Substitutions in an antibody Fv modelled against alpha-1 syntrophin

The target was the PDZ domain of mouse alpha-1 syntrophin, an adaptor protein of the dystrophin complex. Its sequence was: GSLQRRRVTVRKADAGGLGISIKGGRENKMPILISKIFKGLAADQTEALFVGDAILSVNGEDLSSATHDEAVQALKKTGKEVVLEVKYMK

The starting binder was an antibody Fv with these heavy and light variable domains: VH: QVQLVQSGAEVKKPGSSVKVSCKASGGSSSTAVFSWVRQAPGQGLEWMGSIPLFPSRTNYAQKFQGRVTITADESTSTAYMELSSLRSEDTAVYYCARKEDPLPYHWGQGTLVTVSS VL: DIQMTQSPSSVSASVGDRVTITCRASQGIYNFLNWYQQKPGKAPKLLIYAASRLQSGVPSRFSGSGSGTDFTLTISSLQPEDFATYYCQQGGSPSTFGQGTKVEIK

Binder residues carry the prefix H: or L: and are numbered sequentially along each chain; unprefixed residues belong to the target. The site took in a strand containing Arg6 and Thr9, a helix bearing Asp44, Gln45 and Thr46, and loops presenting Ala13, Lys39, Leu41, Glu47 and Phe50. All structures and effects described here came from computer predictions assessed at the interface, and none was measured.

The first candidate carried H:Pro52Ser in CDR-H2, and for predicted binding to the target it was beneficial. The proline had rested against Ala48 and Phe50. Serine stayed against Phe50 and formed a hydrogen bond to the backbone of Glu47, while H:Lys99 gained one to the backbone of Thr46. A small polar residue may have let the loop settle more comfortably beside these exposed backbone groups. This design became the current lead.

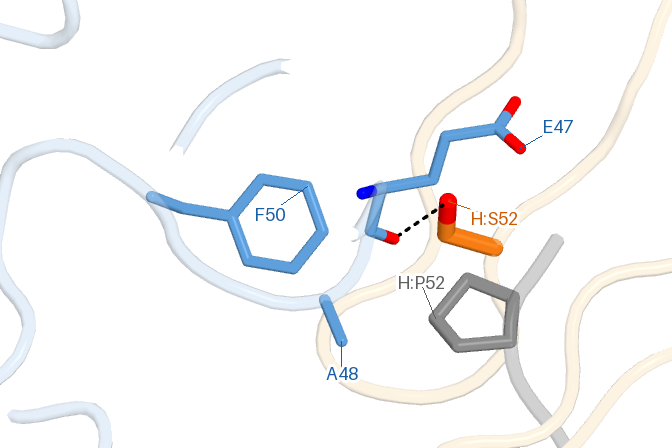
H:Pro52Ser beside Glu47, Ala48 and Phe50, with the old side chain in gray, the new one in orange and target residues in blue. In every panel, a dashed line is a polar contact in that particular model; the text counts only contacts that most of the models share.

Variant H:Phe54Tyr, in the same loop, behaved in the model as a compromised binder. Phenylalanine had lain against Gln4 and Arg6. Tyrosine preserved the backbone hydrogen bond to Arg6 but lost that packing, and a new contact between H:Ser30 and Arg6 did not compensate. The added hydroxyl, which found no steady partner, may have displaced the ring. The current lead was kept.

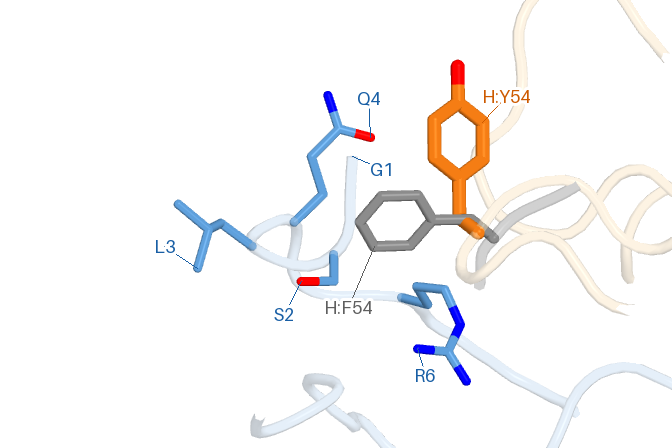
H:Phe54Tyr with target residues Leu3, Gln4 and Arg6.

L:Asn31Leu, in CDR-L1, was worth a look because it severely impaired predicted binding. The asparagine had touched Ala13, but with leucine the complex could not be modelled reliably, so there were no new contacts to interpret. One possibility was that a bulkier, nonpolar side chain fitted poorly against this target loop. The substitution was discarded.

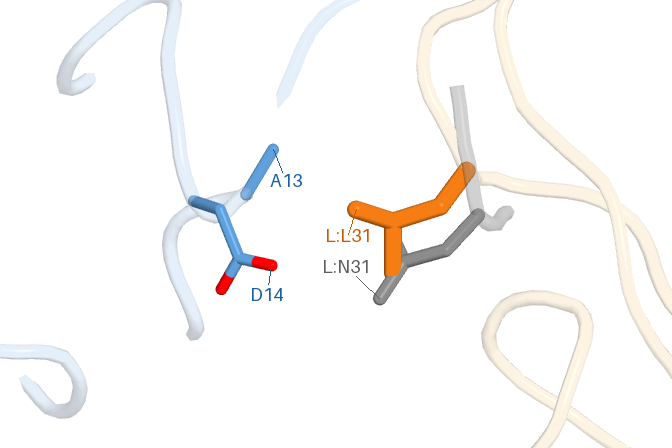
L:Asn31Leu next to Ala13 and Asp14.

By the model's reckoning, the L:Gly91Asp variant was a far weaker binder than the current lead. This CDR-L3 glycine had only grazed Gln45, and the aspartate version gave no trustworthy binding arrangement. Glycine allows close approach and unusual backbone angles, and a charged side chain might have disturbed either. Glycine was retained.

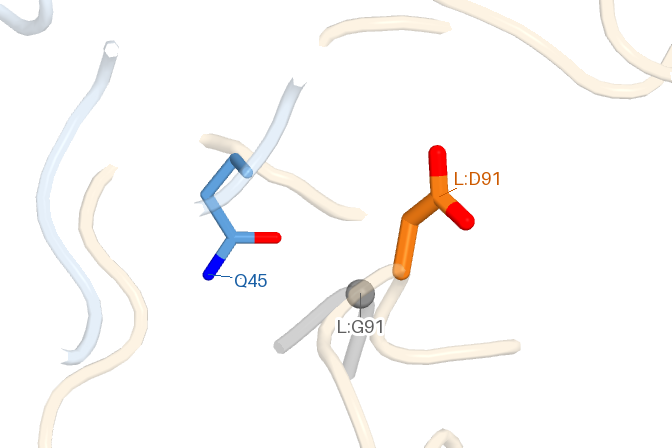
L:Gly91Asp near Gln45.

The next candidate combined H:Ser30Arg, H:Pro102Ala and L:Tyr30Trp, and predicted binding stayed about level. In CDR-H1, where serine had just brushed Arg6, arginine reached Leu3 and hydrogen-bonded to the backbones of Leu3 and Arg5. In CDR-H3, alanine met Gln45 in place of the proline's faint contacts with Thr9 and Arg11. In CDR-L1, tryptophan kept the tyrosine's contacts with Ala13 and Leu41 and traded Ala15 for Gly16 and Gly17.

Meanwhile, H:Ser52, H:Lys99 and H:Asp101 gave up hydrogen bonds to Glu47, Thr46 and Thr9, respectively. Gains and losses may have cancelled, although the individual effects could not be separated. None of these substitutions was carried forward.

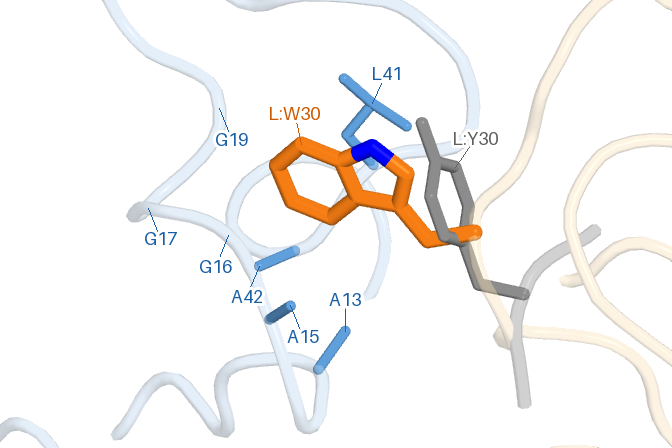
L:Tyr30Trp among Ala13, Ala15, Gly16, Gly17 and Leu41.

For L:Asn31Tyr, the model returned greatly impaired binding to the target. As with leucine, replacing the asparagine beside Ala13 left no dependable picture of the complex. An aliphatic and an aromatic side chain had now fared alike, which suggested limited room at this position. Asparagine stayed.

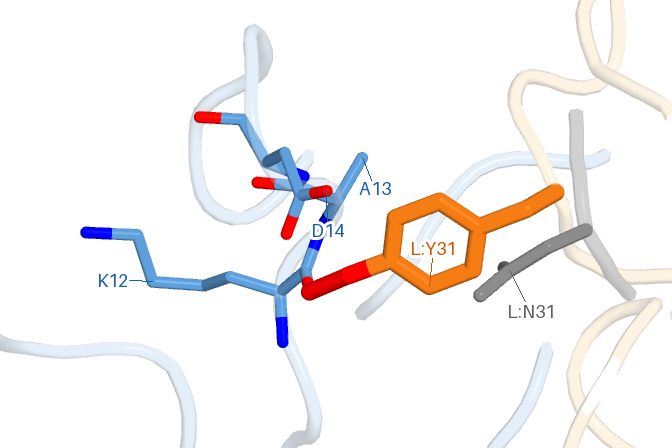
L:Asn31Tyr alongside Lys12, Ala13 and Asp14.

For binding to the target, H:Ser52Tyr was predicted to be harmful. The ring touched Arg6, Ala48 and Phe50, but the serine's hydrogen bond to the Glu47 backbone disappeared. H:Pro55 also shifted from Phe50 toward Arg6, and H:Asp101 lost touch with Val8. Since serine had outperformed both proline and tyrosine, the position appeared to prefer a small polar group over broader packing. The current lead was unchanged.

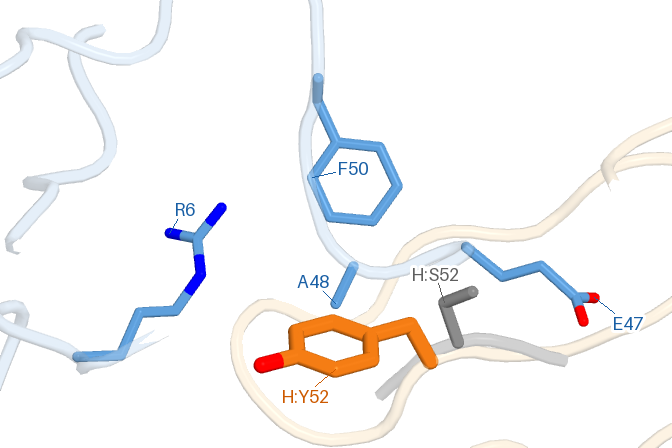
H:Ser52Tyr with Arg6, Glu47, Ala48 and Phe50.

Variant H:Asp101Thr, in CDR-H3, emerged from the calculation as a poorer binder. Aspartate had nestled against Val8 and Thr9, hydrogen-bonding to both the backbone and the side chain of Thr9. Threonine kept the backbone bond but otherwise leaned on Thr46, and H:Lys99 lost its bond to the Thr46 backbone. A carboxylate can accept hydrogen bonds through both oxygens, which probably suited this strand better than a lone hydroxyl did. Threonine was not adopted.

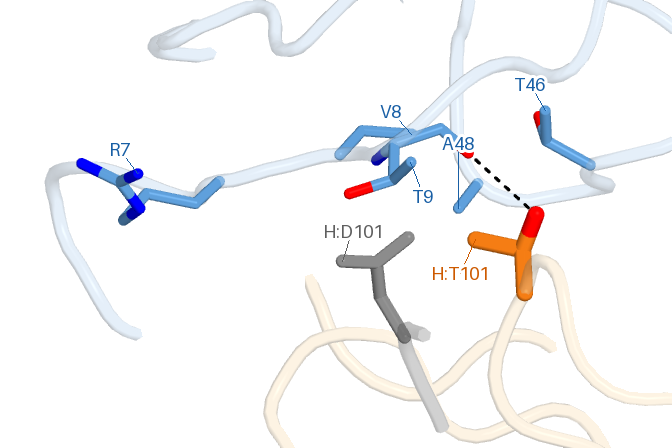
H:Asp101Thr near Val8, Thr9 and Thr46.

The combination of H:Ser30Glu, H:Phe54Asn and H:Asp101Trp merited a look because it improved predicted binding. Glutamate made no lasting contact where serine had skimmed Arg6. Asparagine kept the phenylalanine's packing and backbone hydrogen bond with Arg6, though not its contact with Gln4. Tryptophan preserved the bond to the Thr9 backbone, gave up the aspartate's other contacts and lay against Gln45 and Thr46.

Elsewhere, L:Ser93 gained a backbone hydrogen bond to Asp44, while H:Ser52 and H:Lys99 lost their bonds to the backbones of Glu47 and Thr46. These mixed changes did not clearly explain the gain, and no single substitution could be credited. All three entered the current lead.

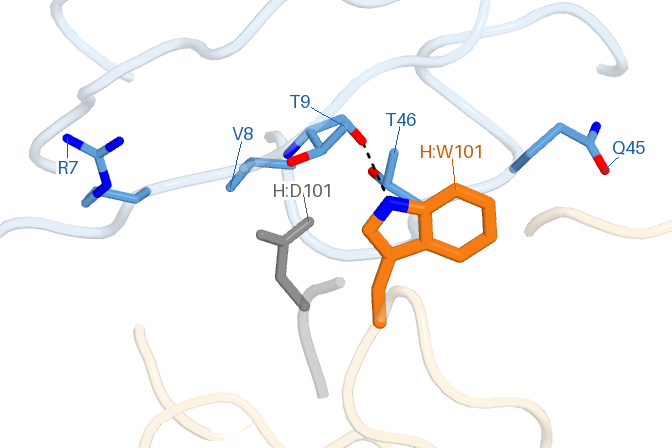
H:Asp101Trp with Val8, Thr9, Gln45 and Thr46.

As the model judged it, the L:Pro94Glu variant was a stronger binder than the current lead. This CDR-L3 proline had simply touched Lys39. Glutamate maintained the contact and added a salt bridge to the lysine. Nearby, L:Gly92 gained a backbone hydrogen bond to Gln45, and L:Ser93 formed a further bond to Asp44. Charge pairing was the likeliest explanation, perhaps helped by a less constrained loop. The substitution was carried forward.

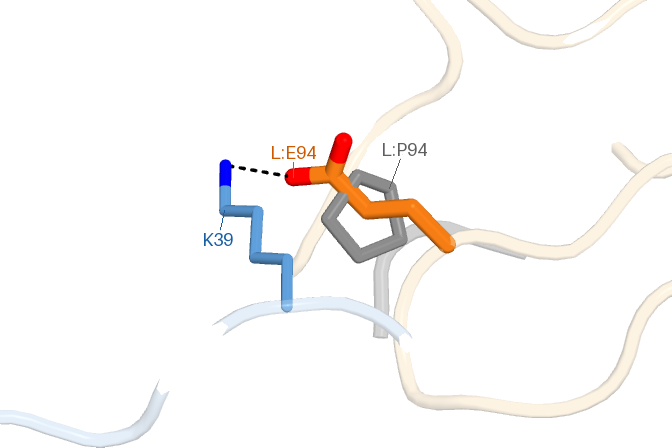
L:Pro94Glu beside Lys39.

With L:Asn31Ala, predicted binding stayed put. Alanine lost the asparagine's contact with Ala13 at no evident cost. Taken with the leucine and tyrosine results, obtained on an earlier lead, this suggested that the contact mattered little and that avoiding bulk mattered a great deal. The current lead kept asparagine.

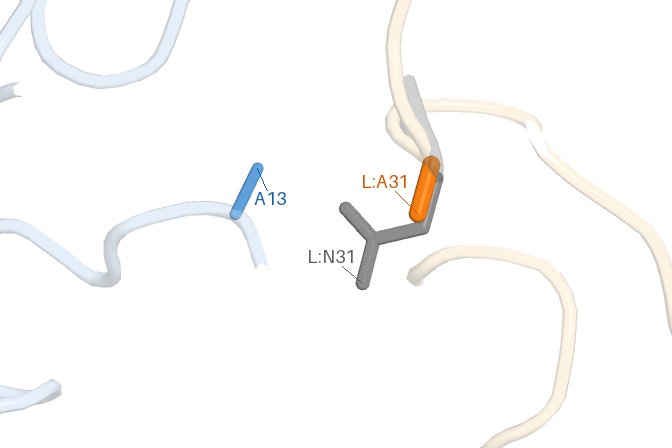
L:Asn31Ala near Ala13.

The model's output for H:Glu30Ile was essentially unaltered binding to the target. Glutamate had by now come to rest against Arg6, whereas isoleucine made no persistent contact. Losing both the charge and the contact made little difference, so the position seemed peripheral. Glutamate remained.

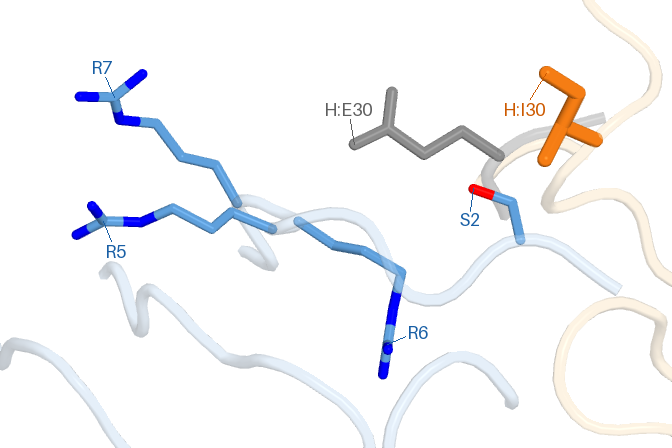
H:Glu30Ile with Arg5, Arg6 and Arg7.

For predicted binding, L:Tyr30Met was inconsequential. Tyrosine had covered Ala13, Ala15, Gly16 and Leu41. Methionine reached only Ala13 and Leu41, and elsewhere H:Trp101 picked up a contact with Arg11. Tyrosine, tryptophan and methionine had all touched Ala13 and Leu41, suggesting that covering this nonpolar patch was enough and that a ring was optional. Tyrosine was retained.

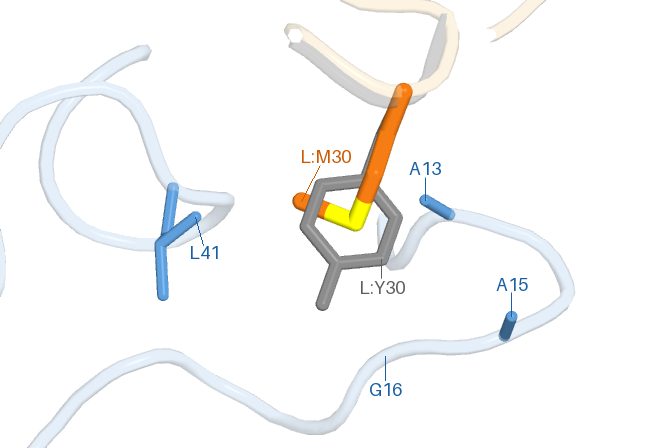
L:Tyr30Met against Ala13, Ala15, Gly16 and Leu41.

Variant H:Trp101Asp behaved in the prediction as an improved binder. The restored aspartate left the tryptophan's place against Gln45 and Thr46, settled against Val8 and Thr9, and again bonded to the Thr9 side chain as well as its backbone. H:Lys99 recovered its bond to the Thr46 backbone, and H:Thr31 and H:Asn54 made contact with Arg6.

Aspartate had thus outdone both threonine and tryptophan, probably through its fit to Thr9. The earlier triple substitution had therefore likely gained from its changes at heavy-chain positions 30 or 54, in spite of the tryptophan. This design became the current lead.

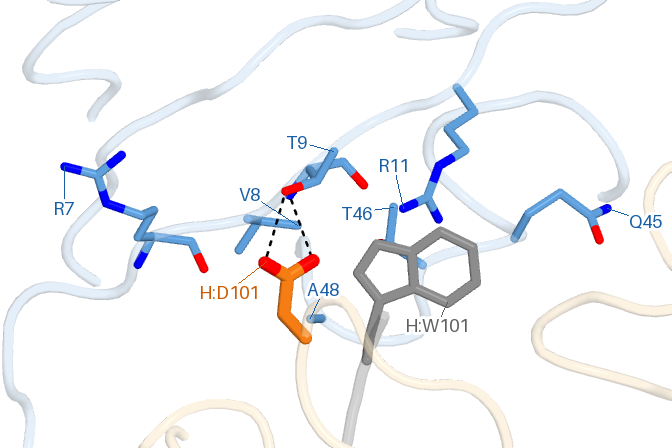
H:Trp101Asp among Val8, Thr9, Gln45 and Thr46.

H:Asn54Glu was of interest because it scarcely moved predicted binding. Asparagine had packed and formed a backbone hydrogen bond with Arg6, whereas glutamate only brushed Leu3, Gln4, Arg6 and Phe50, and H:Thr31 also lost Arg6. No salt bridge appeared, and the contacts did not explain why these losses were tolerated. Asparagine was kept.

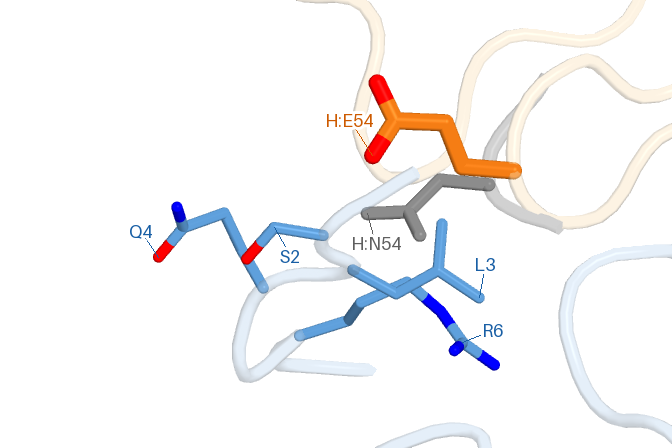
H:Asn54Glu near Leu3, Gln4 and Arg6.

The best design overall carried H:Ser30Glu, H:Pro52Ser, H:Phe54Asn and L:Pro94Glu, with the original H:Asp101 restored. It was predicted to bind far better than the starting Fv, and its interface was modelled with confidence. Its sequence was: VH: QVQLVQSGAEVKKPGSSVKVSCKASGGSSETAVFSWVRQAPGQGLEWMGSISLNPSRTNYAQKFQGRVTITADESTSTAYMELSSLRSEDTAVYYCARKEDPLPYHWGQGTLVTVSS VL: DIQMTQSPSSVSASVGDRVTITCRASQGIYNFLNWYQQKPGKAPKLLIYAASRLQSGVPSRFSGSGSGTDFTLTISSLQPEDFATYYCQQGGSESTFGQGTKVEIK

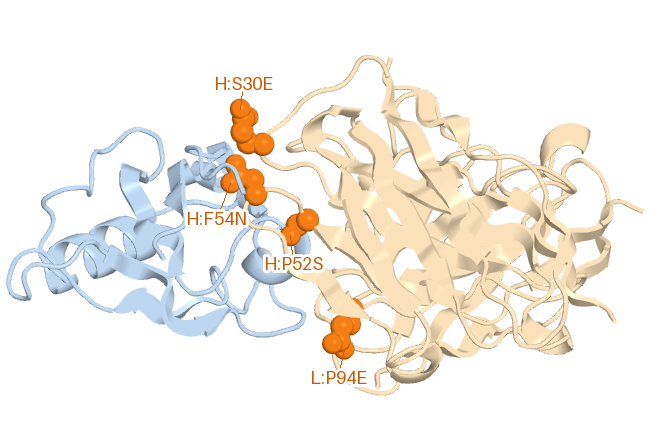
The whole final complex, with the target in pale blue, the binder in pale orange and side chains that differ from the start as orange spheres.

The predictions favored a binder with short or charged polar side chains placed against specific partners: aspartate at H:101 for Thr9, and glutamate at L:94 for Lys39. Serine was preferred at H:52 beside Phe50, perhaps largely for its small size, since its bond to Glu47 did not persist. In the final model, H:Lys99 and H:Tyr105 held Glu47, the backbone from L:Gly91 to L:Ser93 bonded to Gln45 and Asp44, and H:Pro55 and H:Arg57 met Phe50 and Tyr88. L:Phe32 and L:30, where tyrosine or methionine served, covered Ala13 and Leu41. Of these supporting residues, most were never varied.

There was latitude at H:30, and H:54 accepted asparagine or glutamate. The predictions argued against tyrosine at H:52 or H:54, threonine or tryptophan at H:101, and above all against bulky residues at L:31 and aspartate in place of L:Gly91.